User: The target is the C-terminal domain of the bacterial RNA polymerase alpha chain: MKQSELRDILKLPIANSPLSHELKMVTETLGFHTFSDLLQNRTAYLLNLPGFNQHLIYEYVEFLETNQMGHLIDP

The starting antibody Fv, numbered sequentially along each chain, is: VH: QVQLVQSGAEVKKPGASVKVSCKASGYIFRLSFMHWVRQAPGQGLEWMGYIPFYDGSTKYNEKFKGKATMTSDTSASTAYMELSSLRSDDTAVYYCARGKSYDVGLAYWGQGTTVTVSS VL: DIVMTQSPSTLSASVGDRVTITCKASQSVHKYLAWYQQKPGKAPKLLISDASKLQSGVPSRFSGSGSGTEFTLTISSLQPDDFATYFCQQKKSNPWTFGQGTKLEIK

Backbone model:
């Protein structure tokens, strides 16, 4: 994937993504607005935040993996 | 594909400790969590907790805090569970189990390790 | 803790019967419920995740339904291989509690 395509996905608002309503609500409540905001945090840290759970972590990770950005998770 | 092979049966006296191992082989999903589940003789299943392979950020069922200690050796693809201060009511089969890819359901189970605590 | 209550605790049935097992949660678990089959001396086998997602290699006579607090596992036409104990498990919140089990016996 080209660098410009990766950068576009990083700027995608979580609210505009095809992800579940639950994930969108949790991320909005916690102040995460883009996938770049989420990627600044390790998955273990996110898992321990209010409203996050293993289901939402897997949804988030699978979305990024499907968009060929999985290498950015927990570098 | 994924296989979970646990260490063999153990017979212990009250007050002792035991460490059960669970070695994973095959494809390892890098965000996989290893769960531990116990089953006392003739009883149902009881979730004990999980440990993520990569971060070691363990979550325990509160009932087992202080009783169970879960650790992992990522380089050996092996998870461990140590039970301390064993009592007769710790007699059970102990399973390791893990999910498949992005599914939280426990698709892979070890064969179980029987721990018998008797005086 | 979220208490998972299965009913019935024991069920007698014949080959070919339609069987339904229920699992009630003391609080909503959304869709985060799994069903397992266990035979004596063996580890549990995952049948269904996320209330209704049939696992690969599980016969299509098994189905799951429900959300929130009430869930069902249905076997549309019971086969000899299906005589086992069945457990539900909620995976919404710690601790990830199991139901007490339903033993399905041959009539």
């Amino acid at each position: 994937m080209k660098q410009s395509e990766l950068r576009d996905i990083l700027k995608l608002p979580i609210a505009n993504s095809p992800l579940s309503h639950e994930l969108k609500m949790v991320t909005e409540t916690l102040g995460f607005h883009t996938f770049s905001d989420l990627l600044q945090n390790r998955t273990a840290y996110l898992l321990n935040l209010p409203g996050f759970n293993q289901h939402l972590i897997y949804e988030y990770v699978e979305f990024l993996e499907t968009n060929q950005m999985g290498h950015l998770i927990d570098p | 594909q994924v296989q979970l092979v646990q260490s063999g049966a153990e017979v212990k006296k009250p007050g002792a400790s035991v460490k059960v191992s669970c070695k994973a082989s095959g494809y390892i999903f890098r965000l996989s969590f290893m769960h531990w589940v116990r089953q006392a003789p003739g009883q149902g299943l009881e979730w004990m907790g999980y440990i993520p392979f990569y971060d070691g950020s363990t979550k325990y069922n509160e009932k087992f805090k202080g009783k169970a200690t879960m650790t992992s050796d990522t380089s050996a693809s092996t998870a461990y569970m140590e039970l301390s201060s064993l009592r007769s009511d710790d007699t059970a089969v102990y399973y390791c189990a893990r999910g498949k890819s992005y599914d939280v359901g426990l698709a892979y189970w070890g064969q179980g390790t029987t721990v018998t605590v008797s005086s | 803790d979220i208490v998972m209550t299965q009913s019935p605790s024991t069920l007698s049935a014949s080959v070919g019967d339609r069987v339904t097992i229920t699992c009630k949660a003391s609080q909503s678990v959304h869709k985060y419920l799994a069903w397992y089959q266990q035979k004596p001396g063996k580890a549990p086998k995952l049948l269904i995740s996320d209330a209704s997602k049939l696992q690969s290699g599980v016969p299509s006579r098994f189905s799951g339904s429900g959300s929130g607090t009430e869930f069902t596992l249905t076997i549309s036409s019971l086969q000899p291989d299906d005589f086992a104990t069945y457990f539900c498990q909620q995976k919404k919140s710690n601790p990830w509690t199991f139901g007490q089990g339903t033993k399905l016996e041959i009539k």

Advisor: All structures and binding changes here are computed predictions, not measurements.

User: The first trial is H:Y102R+L:D50N, with H: and L: marking the heavy and light chains and target residues unprefixed. H:Y102 lies against Y58, V61, E62 and E65, while L:D50 grazes H55. Is this a downgrade?

Advisor: Yes, a predicted downgrade, so the starting design stays. No reliable pose emerges. Losing the tyrosine's packing may matter, but the changes aren't separated.

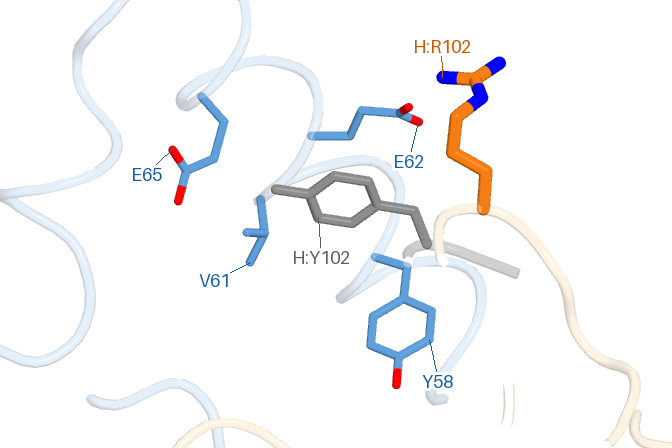
H:Y102R overlaid on the earlier pose beside Y58, V61, E62 and E65, with the old side chain gray, the new orange and target residues blue. Only one of the repeated predictions is pictured each time, with dashes for its possible hydrogen bonds; some don't hold up in repeat predictions, and the text doesn't count them.

User: H:S101, in CDR-H3, only brushes Y58. Can I order H:S101R without losing binding?

Advisor: Yes, predicted binding improves greatly, making this the best design so far. The arginine forms a salt bridge with E65, which likely explains the gain. Elsewhere, H:L31 picks up packing against T43 and L:Y32 against E22, while L:W96 loses its packing against Q54.

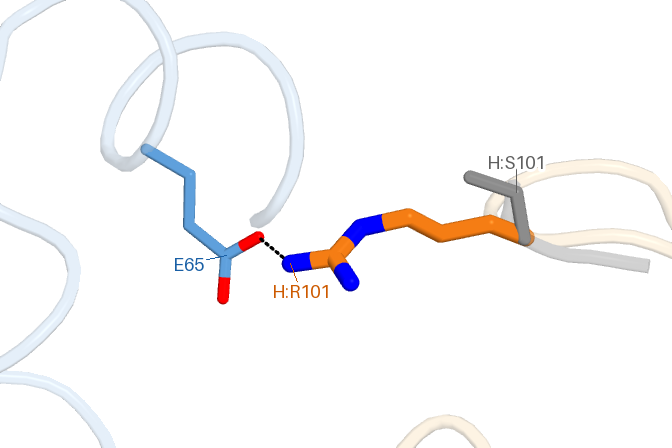
H:S101R beside E65.

User: Tell me plainly whether H:H35S+H:R101H helps or harms. H:H35 grazes Q54, and H:R101 pairs with E65.

Advisor: It harms predicted binding. Neither new residue holds a steady target contact. Histidine is shorter than arginine and mostly neutral, so the lost salt bridge is a plausible cause, though H:H35S may contribute.

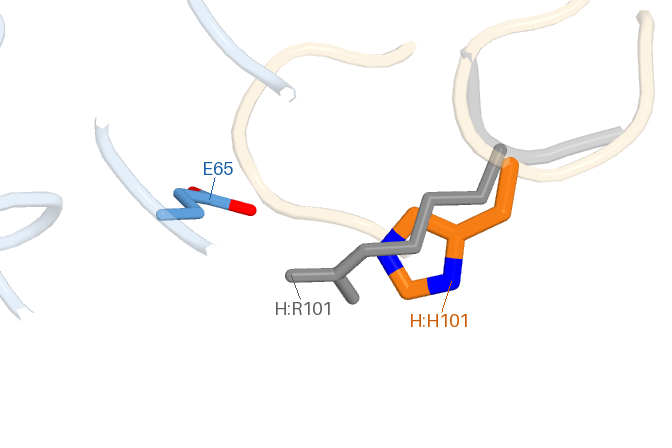
H:R101H beside E65.

User: H:D103 makes only slight contact with Y58. Is H:D103N a step down from the best design so far?

Advisor: Yes, a step down in the predictions. Asparagine grazes Y58 too, while H:F33 gains packing against Y58 and L:W96 against Q54. These contacts don't explain the loss.

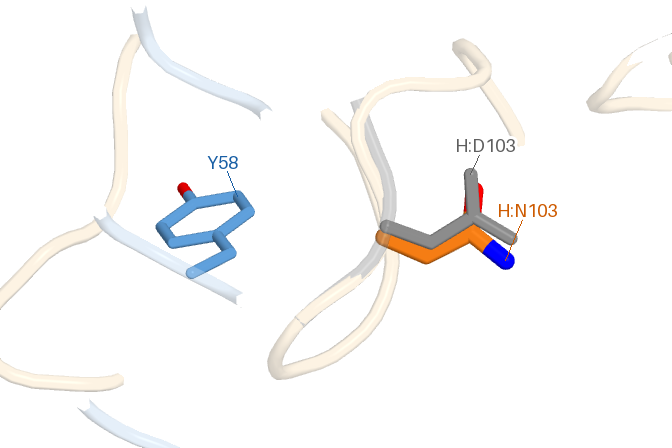
H:D103N beside Y58.

User: Could I safely order H:R101Y, replacing the arginine that pairs with E65?

Advisor: No, binding is expected to drop sharply. The pose is uncertain, but tyrosine cannot supply the positive charge that seems useful near E65.

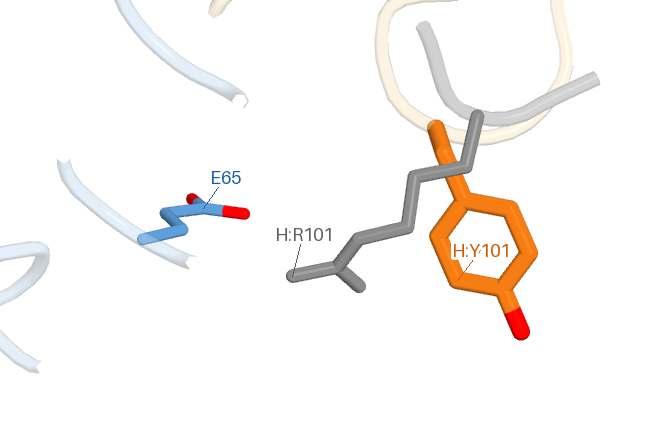
H:R101Y beside E65.

User: Does H:R101G+H:D103S help or harm? It replaces the E65 partner and the aspartate skimming Y58.

Advisor: It harms predicted binding badly and leaves no dependable pose. Both charges disappear, and glycine may also loosen CDR-H3.

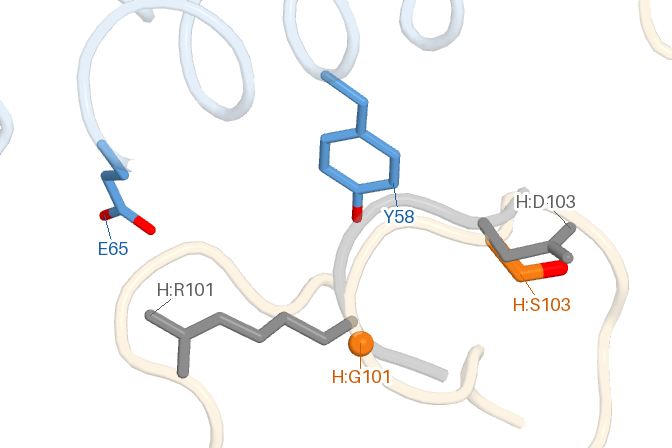
H:R101G+H:D103S beside Y58 and E65.

User: H:Y102 now rests against V61, E62 and E65 and hydrogen-bonds to E65. Should H:Y102H count as a downgrade?

Advisor: Yes, a large predicted one. The variant cannot be placed reliably, but the smaller, more polar ring probably covers this helix less well.

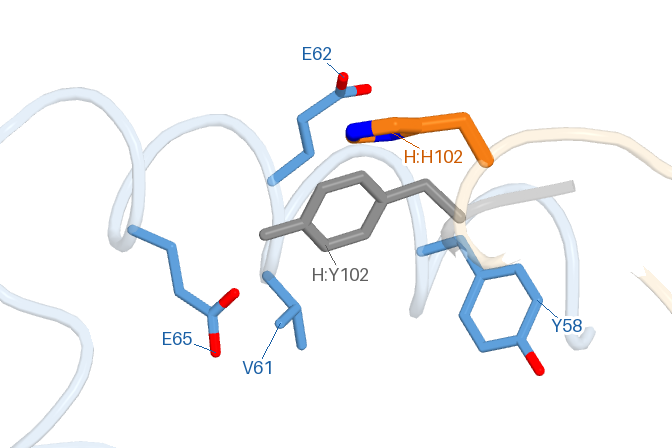
H:Y102H overlaid on the earlier pose beside Y58, V61, E62 and E65.

User: H:S32 and H:D103 each touch Y58 lightly. Can I order H:S32I+H:D103Y without worry?

Advisor: No, computed binding falls steeply, with no trustworthy pose. The larger side chains might crowd the loops around Y58, though neither can be blamed alone.

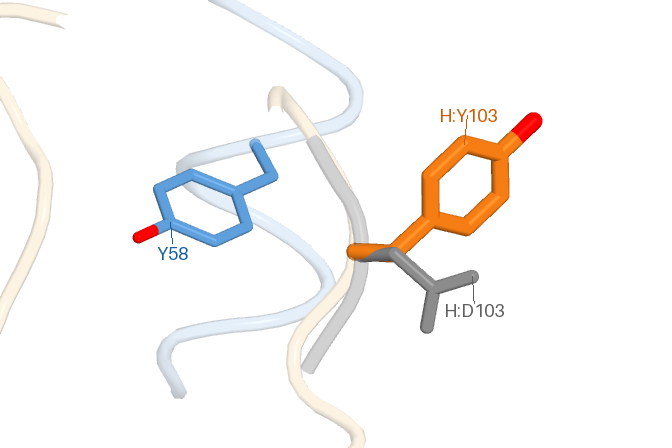
H:D103Y beside Y58.

User: Does H:Y102M help or hurt, given the tyrosine's contacts with V61, E62 and E65?

Advisor: It hurts predicted binding greatly. Methionine lies against Y58, V61 and E62 but loses both the packing and the hydrogen bond with E65. This suggests that hydrophobic contact alone cannot replace the ring and its hydroxyl.

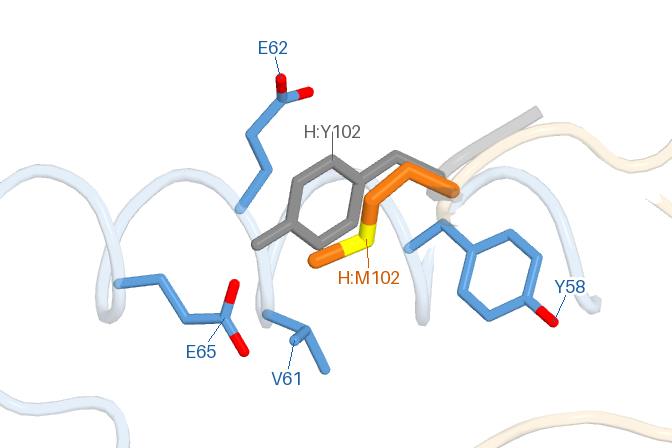
H:Y102M beside Y58, V61, E62 and E65.

User: H:Y102I+L:K91H replaces that same tyrosine and a CDR-L3 lysine whose backbone hydrogen-bonds to the target's H55. Is it a downgrade?

Advisor: Yes, a severe one as modelled, so H:S101R remains the only change kept. The new contacts are uncertain, but the single changes at H:Y102 make the lost tyrosine a likely contributor.

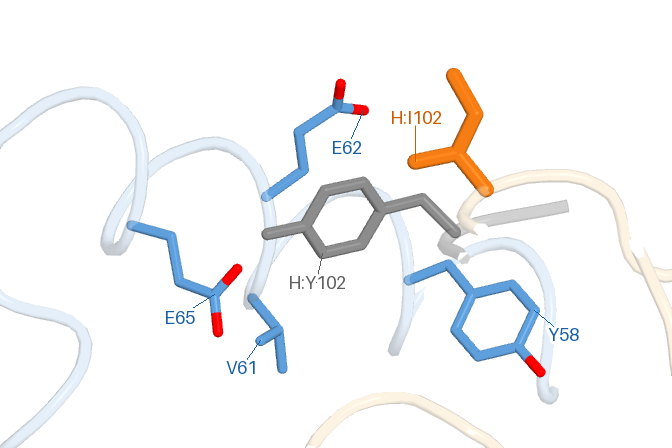
H:Y102I beside Y58, V61, E62 and E65.

User: Can I order H:S32V+L:K91D and keep binding? The serine brushes Y58, and the lysine has that backbone bond to H55.

Advisor: Yes, binding is predicted to improve, and this becomes the best design so far. L:D91 keeps the backbone bond and adds a side-chain hydrogen bond to H55, while H:V32 still only brushes Y58. H:F33 gains packing against Y58 and L:W96 against Q54, as H:L31 leaves T43. A carboxylate plausibly suits histidine better than lysine does, but either change could carry the gain.

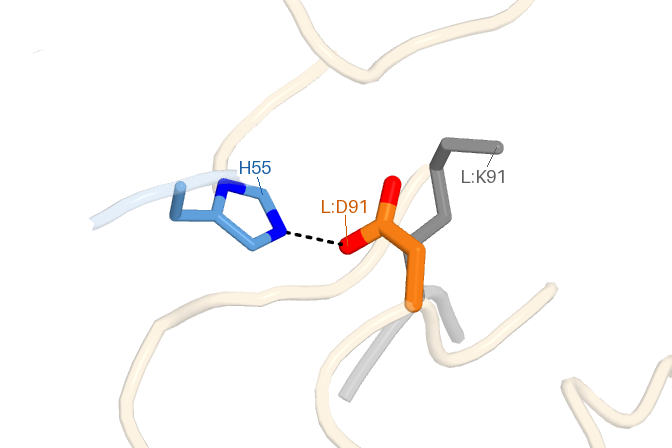
L:K91D beside the target's H55.

User: H:D55 forms a salt bridge with R42 near the like-charged D74, and L:W96 leans on Q54. Plainly, does H:D55E+L:W96T help or harm?

Advisor: It does great harm to predicted binding, and no pose is convincing. The longer acid may fit poorly between R42 and D74, or threonine may leave a gap where tryptophan sits.

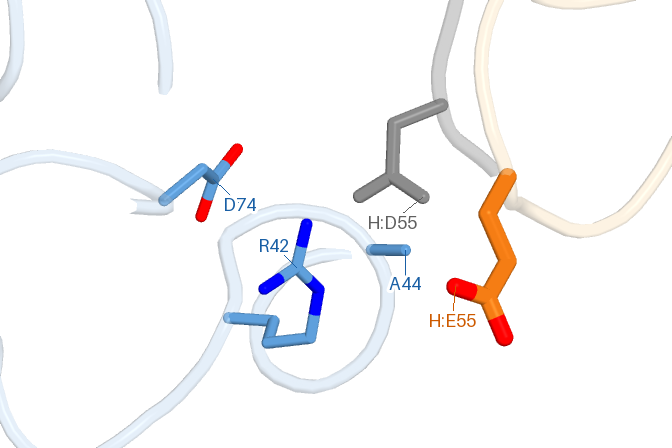
H:D55E beside R42, A44 and D74.

User: In CDR-H1, H:R30 hydrogen-bonds to the backbone of G70 and I73, and H:F33 covers L47, Q54 and Y58. Is H:R30I+H:F33N a step backward?

Advisor: Yes, predicted binding weakens. H:I30 has no stable target contact, and H:F29 loses its packing against Y58. H:N33 and H:Y50 hydrogen-bond to Q54, which apparently cannot offset the lost backbone bonds and aromatic packing.

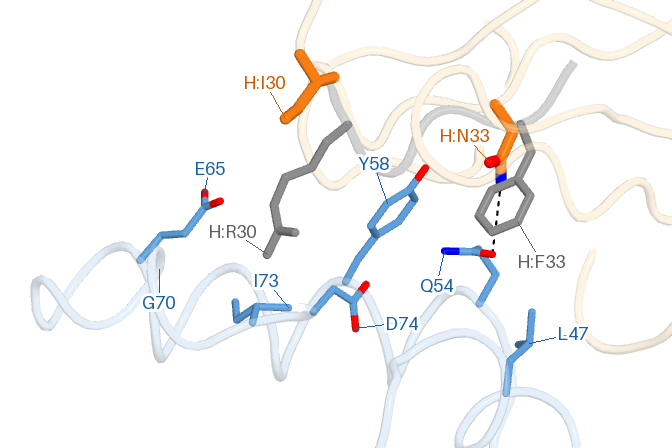
H:R30I+H:F33N with nearby target residues, including L47, Q54, Y58, G70 and I73.

User: H:P52, in CDR-H2, has no lasting target contact, while H:R101 pairs with E65. Is H:P52Y+H:R101K safe to order?

Advisor: Yes, binding is expected to improve, and both changes join the best design so far. H:Y52 hydrogen-bonds to T43 and nestles against T43 and A44, while H:K101 only grazes E65. H:Y102 also gains packing against Y58, and H:D55 no longer sits close to D74. The new tyrosine contacts may outweigh the lost salt bridge, though neither change is tested alone.

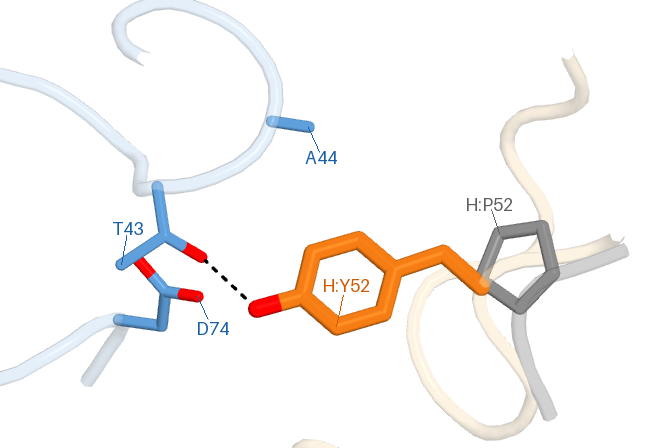
H:P52Y beside T43, A44 and D74.

User: Does H:L31W+L:D91N help or harm? H:L31 touches V61 and bonds to Y58 through its backbone, and L:D91 hydrogen-bonds to H55.

Advisor: Neither, really: predicted binding is about the same, so the changes aren't kept. Tryptophan retains leucine's contacts, adds packing against E65, I73 and D74, and hydrogen-bonds to E65. Asparagine preserves the H55 bonds. However, H:Y102 loses packing against E65 and H:D55 nears D74 again, perhaps cancelling any benefit.

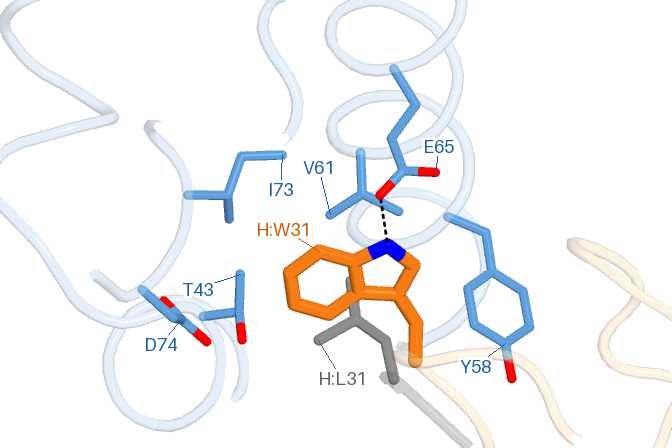
H:L31W beside T43, Y58, V61, E65, I73 and D74.

User: H:F33 sits against L47, Q54 and Y58, and H:D103 skims Y58. Would H:F33E+H:D103W be a downgrade?

Advisor: Yes, a major predicted downgrade. Glutamate hydrogen-bonds to Q54 and Y58 but keeps packing only against Q54, and tryptophan hardly reaches Y58. H:Y52 trades T43 for a bond to Q54, and L:W96 loses its packing there. Burying a charge in place of an aromatic ring may be costly, though losing H:D103 could matter too.

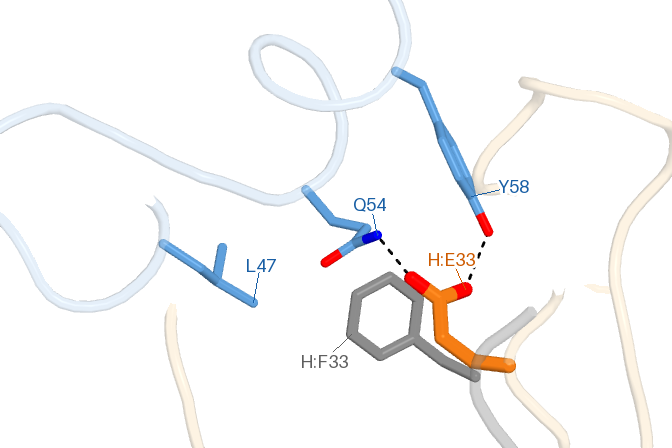
H:F33E beside L47, Q54 and Y58.

User: Can I order H:R30S+L:D91A without risking binding? The arginine bonds to the G70 and I73 backbone, and the aspartate to H55.

Advisor: No, modelled binding drops heavily, with no reliable pose. Serine is probably too short to reach that target loop, and alanine's side chain cannot hydrogen-bond.

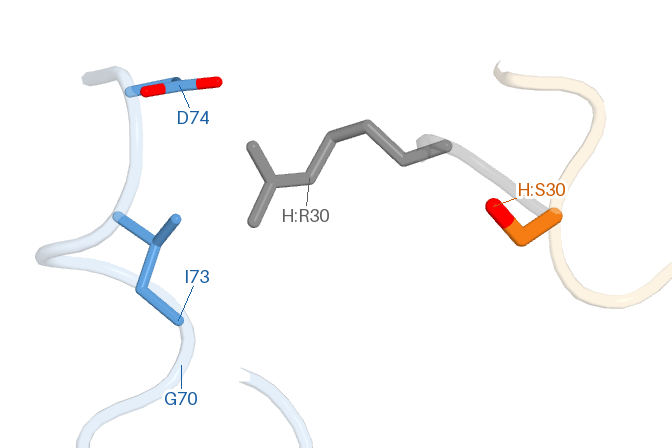
H:R30S overlaid on the earlier pose beside G70, I73 and D74.

User: Tell me whether H:F33Y+H:Y50S helps or harms. H:F33 contacts L47, Q54 and Y58, while H:Y50 just brushes L47 and Q54.

Advisor: Neither: computed binding is essentially level, and the best design so far stays. H:Y33 keeps the packing against L47 and Q54, H:S50 has no steady contact, and H:Y52 shifts from T43 and A44 to D74. Retaining a ring at H:33 may be why the pair is tolerated.

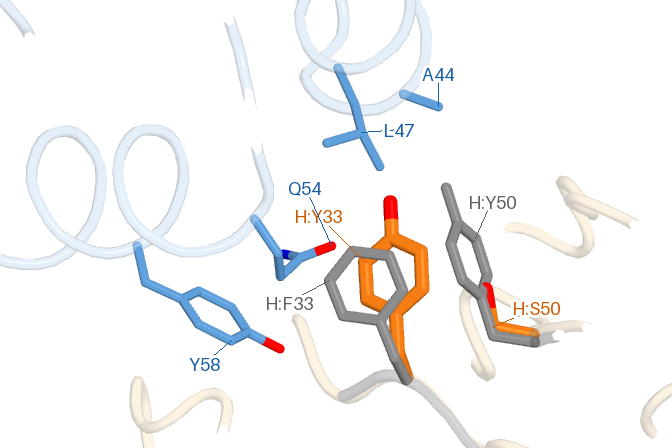
H:F33Y+H:Y50S beside A44, L47, Q54 and Y58.

User: Which design is best overall?

Advisor: The one carrying H:S32V+H:P52Y+H:S101K+L:K91D, which has a confidently modelled interface and is predicted to bind far better than the start. Its sequence is: VH: QVQLVQSGAEVKKPGASVKVSCKASGYIFRLVFMHWVRQAPGQGLEWMGYIYFYDGSTKYNEKFKGKATMTSDTSASTAYMELSSLRSDDTAVYYCARGKKYDVGLAYWGQGTTVTVSS VL: DIVMTQSPSTLSASVGDRVTITCKASQSVHKYLAWYQQKPGKAPKLLISDASKLQSGVPSRFSGSGSGTEFTLTISSLQPDDFATYFCQQDKSNPWTFGQGTKLEIK

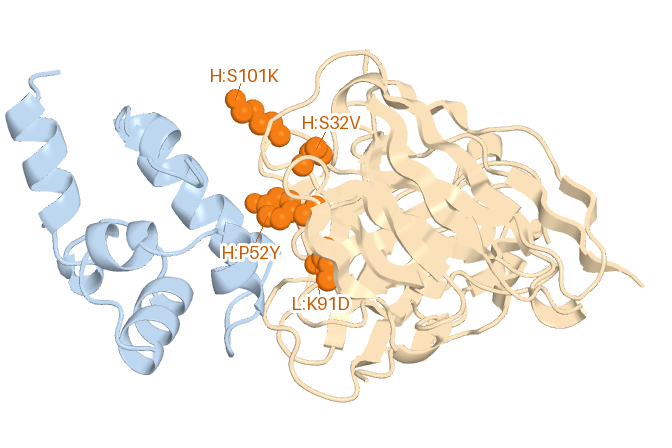
The final complex, with the target pale blue, the binder pale orange and side chains that differ from the start as orange spheres.

User: What does this target want from a binder?

Advisor: The predictions favor aromatic and hydrophobic cover along the helical surface from Q54 to E65. Tyrosine at H:102 is central, supported by H:F29, H:L31, H:V104, L:W96 and an aromatic ring at H:33.

Around that patch, they favor matched polar partners: H:R30 for the G70 and I73 backbone, H:D55 for R42, and a positive side chain at H:101 near E65. H:K59 bonds to N48 and L:Y32 to E22, though neither is varied. Tyrosine at H:52 for T43 and A44, and aspartate or asparagine at L:91 for H55, also look suitable, on evidence from paired changes only.

They argue against replacing H:Y102, putting tyrosine at H:101, or giving up H:D103 despite its slight contact. Less directly, they disfavor shortening H:R30 or placing a nonaromatic polar residue at H:33.